An arginine on one of the target's helices was the landmark of this site, with a methionine a turn before it and a valine, an isoleucine and a leucine in the turns after. The target was a DNA-binding MarR family transcriptional regulator from Actinomycetes, paired with a 65-residue minibinder. Nothing was measured in a lab: both the structures and the effects of mutations were computed.

Target sequence: MTATAEDPRWLDDGEMRAWRAYVIASELLRKQLNRELQDRHGLALADYEVLVRLSEQDGGQMRMAQLAGEVASSKSRLSHQIGRMETAGLVRRVECGDDARGVFAEITEAGRARLRETAPTHVAGVRAHLVDLLTAGDQTALAEIFERVLDHLGHPEH

Starting binder: DGLEAALMLLRHGPRDKRQAREVYKDVRAFIRNWADTREEAEEMLAIIDDEFPRVIERLEALERR

Computed backbone of the complex, before any changes:
Amino acid sequence: MTATAEDPRWLDDGEMRAWRAYVIASELLRKQLNRELQDRHGLALADYEVLVRLSEQDGGQMRMAQLAGEVASSKSRLSHQIGRMETAGLVRRVECGDDARGVFAEITEAGRARLRETAPTHVAGVRAHLVDLLTAGDQTALAEIFERVLDHLGHPEH
Amino acid sequence: DGLEAALMLLRHGPRDKRQAREVYKDVRAFIRNWADTREEAEEMLAIIDDEFPRVIERLEALERR
Repeated sequence: MTATAEDPRWLDDGEMRAWRAYVIASELLRKQLNRELQDRHGLALADYEVLVRLSEQDGGQMRMAQLAGEVASSKSRLSHQIGRMETAGLVRRVECGDDARGVFAEITEAGRARLRETAPTHVAGVRAHLVDLLTAGDQTALAEIFERVLDHLGHPEH
Repeated sequence: DGLEAALMLLRHGPRDKRQAREVYKDVRAFIRNWADTREEAEEMLAIIDDEFPRVIERLEALERR
């Protein structure tokens, strides 16, 4: 089968099986976890993820550009999200004082309280829908596989 | 989002008709789980079902080369 001088290297059956499972499972898992947080707490999974990332930082703050990368969002989408979360009292924008500065997002005490309130629901969901379906060996393989992908894509570690 | 992921898998993944049929089955099942309502699922499935014959036709054309 030839189309041009640079025919793509198509996925074989095993490669396609793995790729389909990853794409489909990741979409369904995120949808389910978001449903559970929304239904019980009125909190979007995307907002929960911001609270988690900020809470993990010393001082509870992170540059907006770094945060966008961490949550796989665009700068503009994150800015709008942070604005809504700031109106809700969960985070605040903090401006650095020098000229090379970026804007920081900082979790508030209300945001920390919200995270403490909602985390048990999220952890239970992650267990029910992924972690408890896996053996210890499966969990190790999963971590190693996606660590290789993250290293290749240059994702920052924390 | 679910429809975008299903279309990506269907349009760009399969190398031959057999693989395309396997993907089609999987993405239809996926859409039924993804959608929040039956009505939403039916709308998305209509798009997927319309696209599948076009995918098959493209793969048949490639096989004749």

That arginine, target Arg20, began in a salt bridge with binder Asp26. The binder's first helix laid Ala5, Met8 and Leu9 along the target helix, while its second brought Phe30 and Trp34 against target Leu28 and its neighbours. Below, target residues are always labelled as such, and all others are the binder's.

### Mutant 1: positions 2 and 33

Applied to the starting binder, Gly2 to Leu with Asn33 to Asp was predicted to be very detrimental to binding. Gly2 in helix 1 had grazed target Glu27, and Asn33 in helix 2 had rested on target Leu28. The mutant could not be placed reliably. Added bulk or a charge beside leucine might have been responsible.

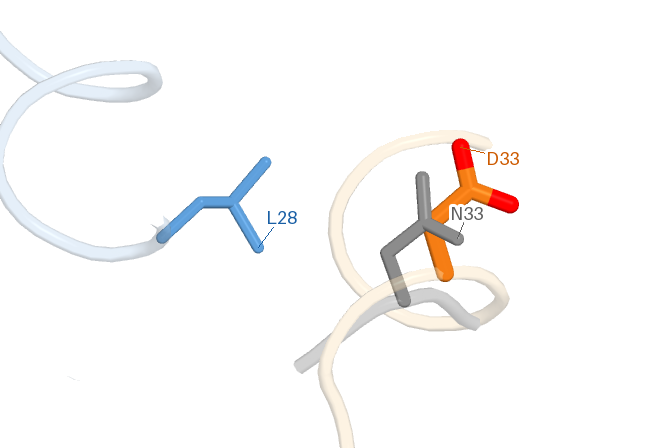
Asn33 to Asp, overlaid on the earlier pose near target Leu28, with the old side chain gray, the new one orange and target residues blue. These views use one predicted model apiece and draw its polar contacts as dashes; some don't hold up in repeat predictions, and the text doesn't count them.

### Mutant 2: position 9

Carrying Leu9 to Val, the binder was expected to bind far less readily. Leu9 had reached from helix 1 to target Arg20, Val23 and Ile24, and no dependable binding mode emerged without it. Valine is also hydrophobic but shorter and beta-branched, which suggests that shape mattered here.

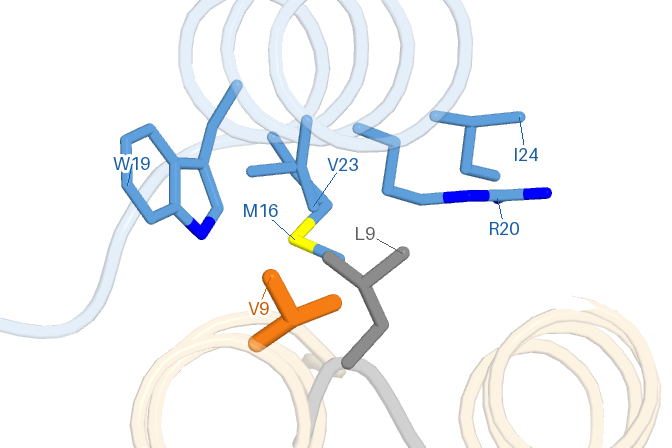
Leu9 to Val among target Met16, Trp19, Arg20, Val23 and Ile24.

### Mutant 3: position 65

As a result of Arg65 to Gln, predicted affinity was neither gained nor lost. Neither side chain at the binder's C-terminus made lasting contact with the target, and the starting sequence remained the working design.

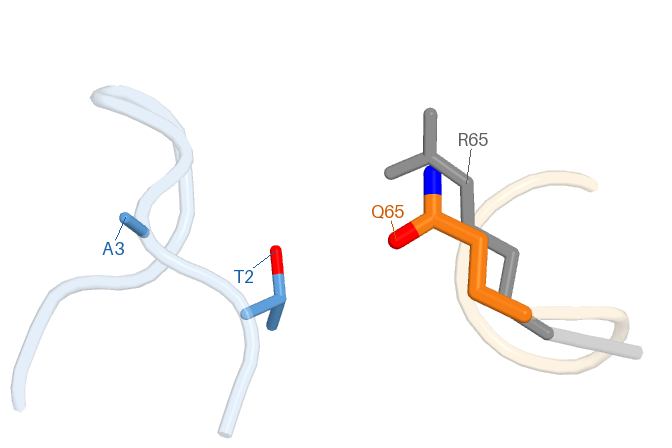
Arg65 to Gln, shown with target Thr2 and Ala3.

### Mutant 4: positions 30 and 33

Together, Phe30 to Met and Asn33 to Lys were predicted to be highly beneficial for binding. In helix 2, Phe30 had touched target Ile24, Glu27 and Leu28; Met30 kept the hydrophobic partners and dropped the glutamate. Lys33 still lay against target Leu28 and added a backbone hydrogen bond to target Arg35.

Flexible methionine may have suited the aliphatic patch better than a rigid ring, and lysine's long hydrocarbon stem can sit well against leucine. Neither mutation was tested alone, so the credit belonged to the pair. Both entered the working design.

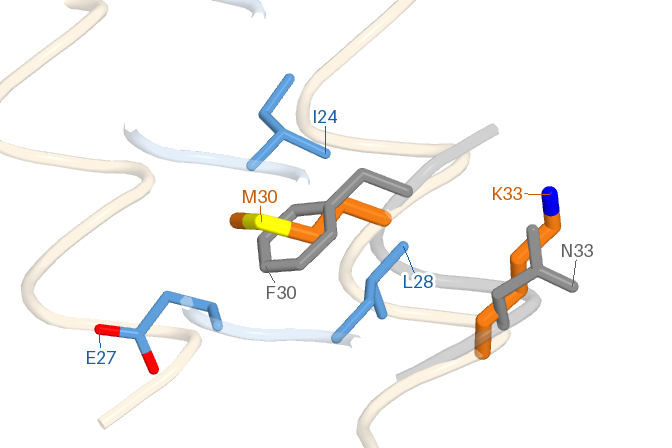
Phe30 to Met and Asn33 to Lys beside target Ile24, Glu27 and Leu28.

### Mutant 5: positions 14 and 23

With Pro14 to Ile and Val23 to Asp, the binder was modelled as binding much less readily. Pro14, in the loop between helices 1 and 2, had brushed target Trp10 and Met16, and Val23 had brushed target Met16 and Arg20. The new placement was uncertain, and such light contacts did not explain so large a drop.

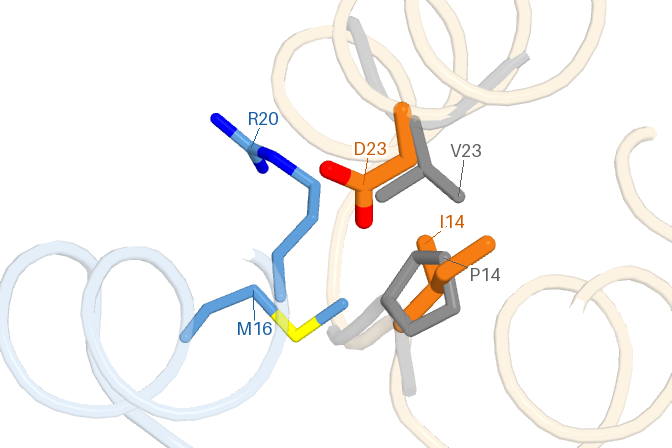
Pro14 to Ile and Val23 to Asp, overlaid on the earlier pose with target Met16 and Arg20.

### Mutant 6: positions 26 and 30

Following Asp26 to Leu and Met30 to Gln, much of the predicted affinity was lost. Leucine could not replace Asp26's salt bridge to target Arg20, and glutamine put a polar amide where Met30 had met target Ile24 and Leu28. Either mismatch could explain why no convincing complex formed.

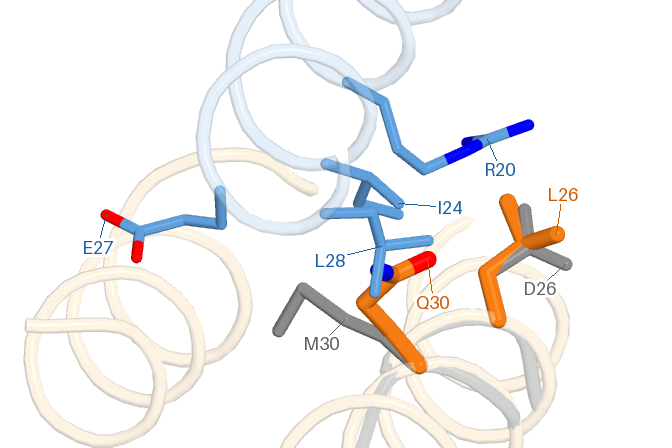
Asp26 to Leu and Met30 to Gln, overlaid on the earlier pose with target Arg20, Ile24, Glu27 and Leu28.

### Mutant 7: positions 2 and 30

In this binder, Gly2 to Tyr plus Met30 to Tyr was predicted to harm binding severely. Large rings replaced both the glycine skimming target Glu27 and the methionine on target Ile24 and Leu28. Crowding at either spot was plausible, but the modelled arrangement was too doubtful to tell.

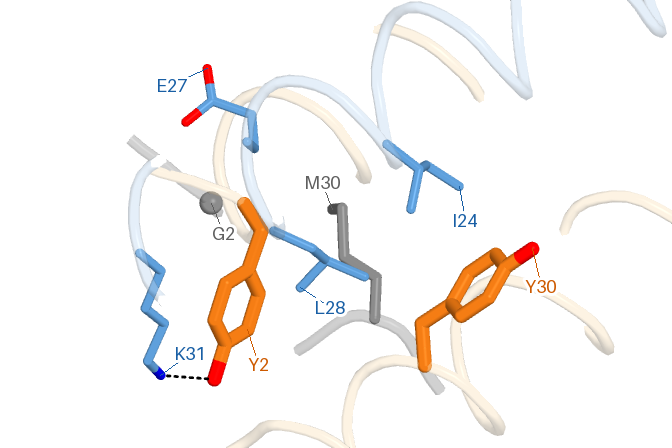
Gly2 to Tyr and Met30 to Tyr with target Ile24, Glu27, Leu28 and Lys31.

### Mutant 8: positions 9 and 23

Given Leu9 to Glu and Val23 to Ala, the binder was expected to engage the target far less readily. Its new contacts could not be trusted. Glutamate put a charge where leucine had covered target Val23 and Ile24, probably costly even with target Arg20 nearby. Alanine also trimmed a side chain that had lightly touched target Met16 and Arg20.

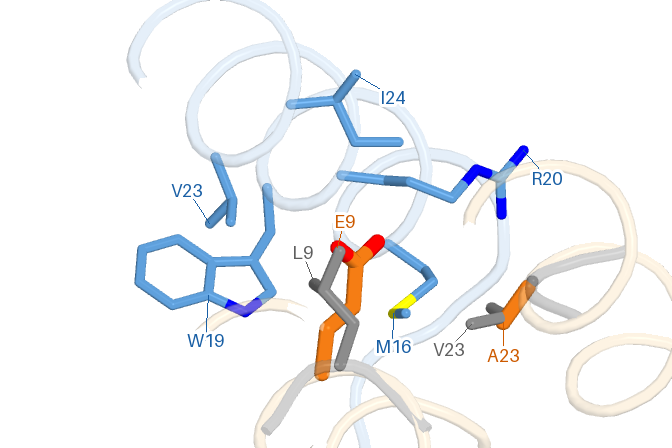
Leu9 to Glu and Val23 to Ala, overlaid on the earlier pose near target Met16, Arg20, Val23 and Ile24.

### Mutant 9: positions 30 and 33

After Met30 to Ile and Lys33 to Gln, computed affinity fell sharply. The old pair had contacted target Ile24, Leu28 and Arg35, whereas the mutant found no reliable fit. Branched isoleucine may have lacked methionine's reach, though the loss of lysine could equally have mattered.

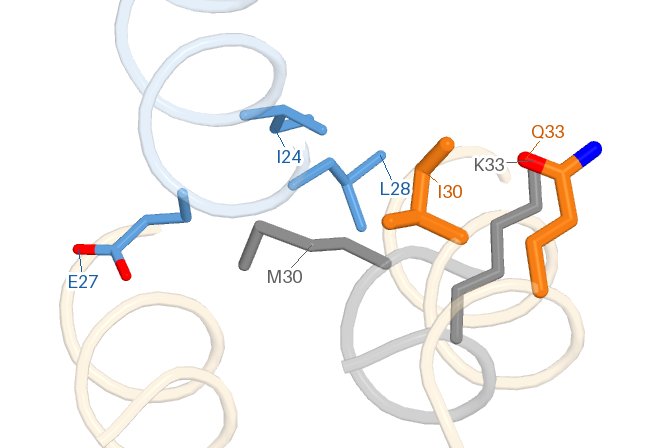
Met30 to Ile and Lys33 to Gln beside target Ile24, Glu27 and Leu28.

### Mutant 10: position 65

Applied to the working design, Arg65 to Asn was predicted to be neutral for binding. In this background Arg65 had formed a salt bridge with target Asp7, while asparagine held no steady contact. An exposed ion pair at a chain end probably contributed little, and Arg65 stayed.

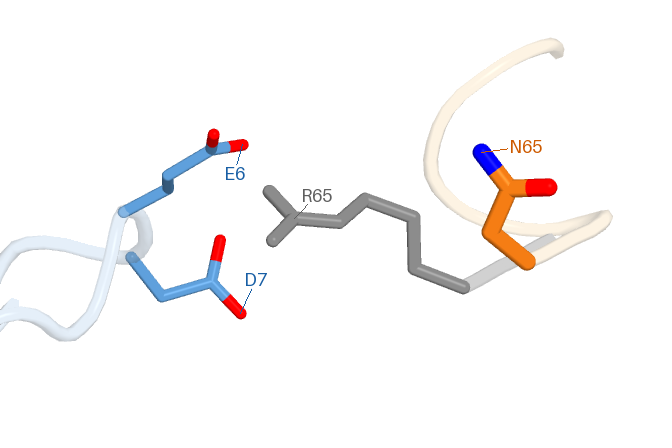
Arg65 to Asn with target Glu6 and Asp7.

### Mutant 11: position 1

Bearing Asp1 to Phe, the binder was predicted to bind much less readily. The N-terminal aspartate had only a glancing contact with target Glu27, yet the mutant had no well-defined place on the target. The contacts did not account for this result.

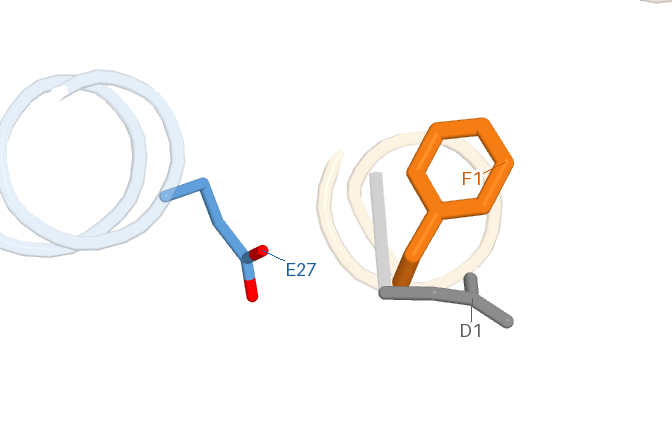
Asp1 to Phe near target Glu27.

### Mutant 12: positions 30 and 34

As a result of Met30 to Phe and Trp34 to Ile, a great deal of predicted affinity was lost. At the end of helix 2, Trp34 had spread across target Glu27, Leu28 and Lys31, with a backbone hydrogen bond to target Arg35. No trustworthy complex remained. Isoleucine probably could not cover that surface, but the return of Phe30 may also have hurt.

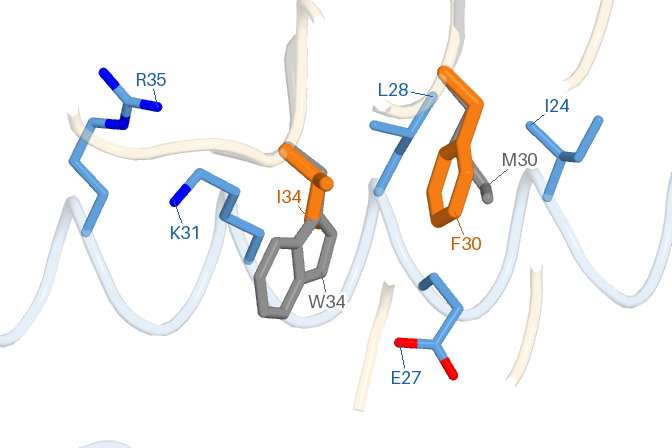
Met30 to Phe and Trp34 to Ile with target Ile24, Glu27, Leu28, Lys31 and Arg35.

### Mutant 13: position 65

Arg65 to Lys was predicted to make little difference to binding. Lysine kept the positive charge but lost the bridge to target Asp7, again suggesting that this pairing was dispensable. The mutation was not kept.

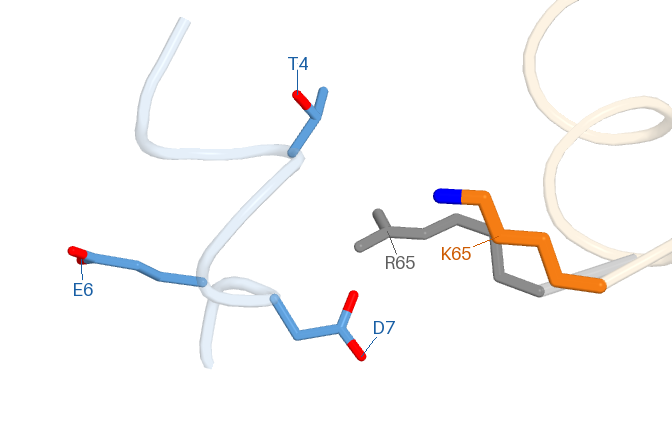
Arg65 to Lys with target Thr4, Glu6 and Asp7.

### Mutant 14: position 23

With Val23 to Thr, the binder was expected to bind more readily. Valine in helix 2 had only skimmed target Met16 and Arg20, whereas threonine settled against that arginine and hydrogen-bonded to it. Asp26 stopped packing against target Arg20 but retained its salt bridge.

Threonine resembles valine with a hydroxyl in place of a methyl, so the likely benefit was a polar partner for the arginine with no extra bulk. Thr23 joined Met30 and Lys33 in the working design.

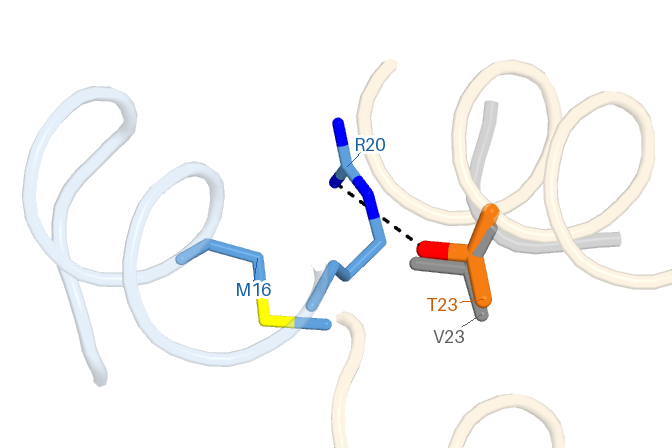
Val23 to Thr beside target Met16 and Arg20.

### Mutant 15: positions 9 and 15

Following Leu9 to Met and Arg15 to Met, modelled affinity dropped steeply. Leu9 had nestled among target Arg20, Val23 and Ile24, while Arg15 in the loop had lain on target Trp10 and Asp12 and formed a salt bridge with target Asp13. The mutant's position was unresolved, so altered shape and lost charge both remained candidate causes.

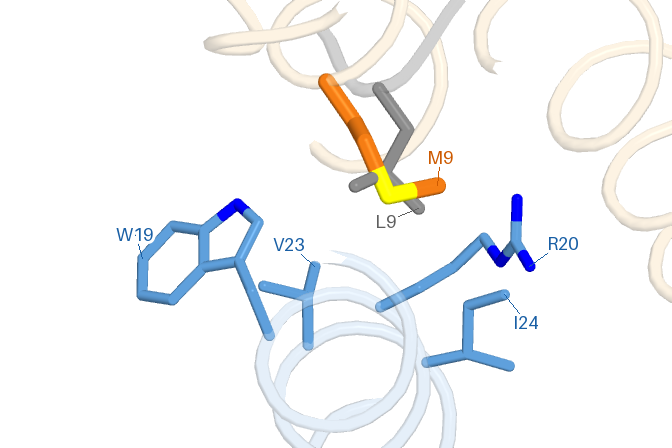
Leu9 to Met among target Trp19, Arg20, Val23 and Ile24.

### Mutant 16: position 5

In the working design, Ala5 to Arg was predicted to be detrimental to binding. Alanine in helix 1 had sat against target Glu27. Arginine kept that contact, added a salt bridge to it and reached target Val23. These gains did not explain the decline; perhaps accommodating the long side chain cost more than they returned.

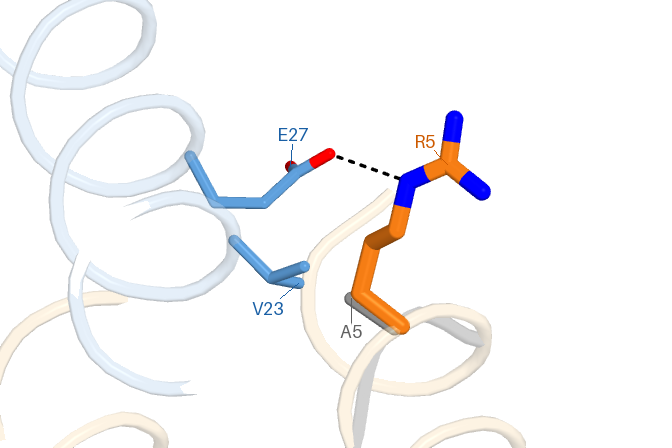
Ala5 to Arg beside target Val23 and Glu27.

### Mutant 17: positions 30 and 34

Carrying Met30 to Phe and Trp34 to Tyr, the binder was computed to bind less readily. Tyr34 preserved the contacts with target Leu28 and Lys31 and the backbone bond to target Arg35, but lost target Glu27, which Phe30 now touched. The decline was milder than with Ile34, hinting that an aromatic ring helped, although Thr23 was now present too.

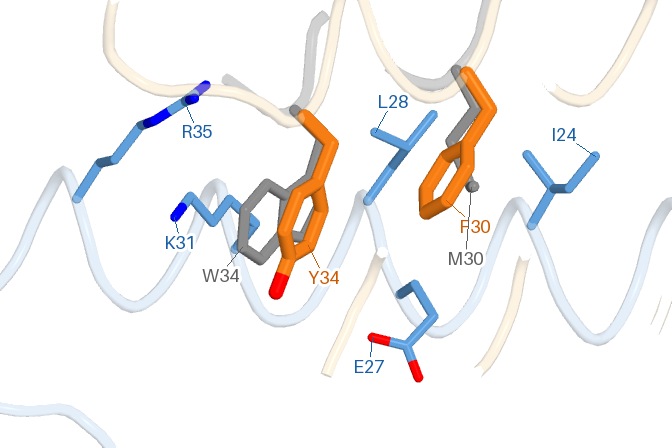
Met30 to Phe and Trp34 to Tyr with target Ile24, Glu27, Leu28, Lys31 and Arg35.

### Mutant 18: positions 8 and 15

After Met8 to Leu and Arg15 to Lys, predicted affinity stayed about level. Met8 had leaned on target Trp19 and Val23, whereas leucine only just reached the tryptophan. Lys15 stayed on target Trp10 and Asp12 without the bridge to target Asp13. Those losses appeared tolerable, but neither mutation was carried forward.

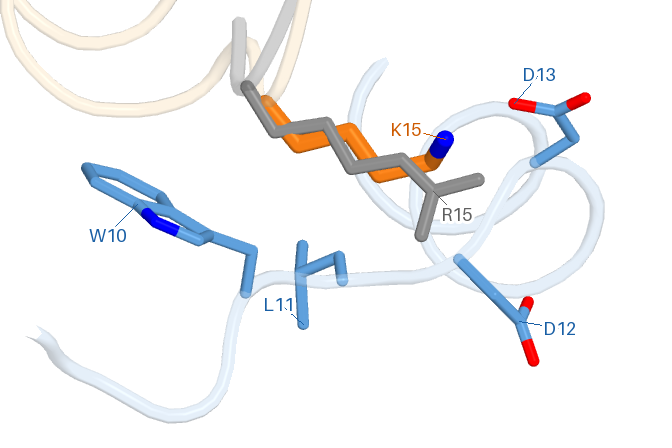
Arg15 to Lys with target Trp10, Leu11, Asp12 and Asp13.

### Mutant 19: position 12

Applied to this binder, His12 to Asn was predicted to be neutral for binding. Both side chains made only marginal contact with target Trp10 from helix 1, so there was probably little at stake. His12 stayed.

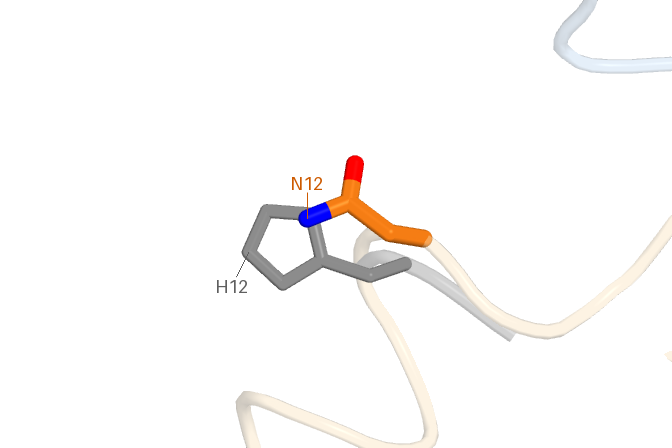
His12 to Asn, with no target residue close enough to be drawn.

### What the predictions favored

The best design was mutant 14, which combined Val23 to Thr, Phe30 to Met and Asn33 to Lys. It was predicted to bind far better than the start, with a confidently modelled interface.

Final binder: DGLEAALMLLRHGPRDKRQARETYKDVRAMIRKWADTREEAEEMLAIIDDEFPRVIERLEALERR

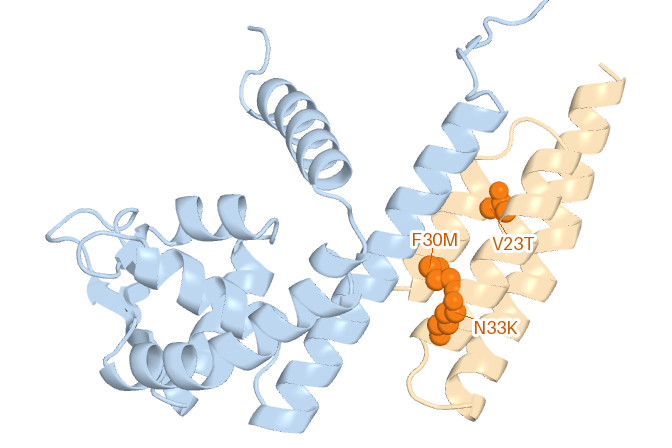
The final complex, with the target pale blue, the binder pale orange and the side chains that differ from the start as orange spheres.

The predictions favored polar partners around target Arg20: a hydrogen bond from the small Thr23, flanked by salt bridges from Glu22 and Asp26. Over target Val23, Ile24 and Leu28 they favored well-fitted hydrophobic side chains, namely Leu9, Met30 (together with Lys33) and the broad ring of Trp34. Charged and polar residues held both ends of the modelled interface, with Arg18 and Gln19 at target Asp13 and Asp36 at target Lys31 and Arg35, though these were never varied.

The clearest things to avoid were valine at position 9, arginine at 5 and phenylalanine at 1, each of which lowered predicted binding alone. Replacing Gly2, Asp26, Met30 or Trp34 also fared poorly, always alongside another mutation. Positions 12 and 65 tolerated the changes tried, as did a conservative double change at 8 and 15. A salt bridge gained or lost was, by itself, a poor guide to predicted affinity.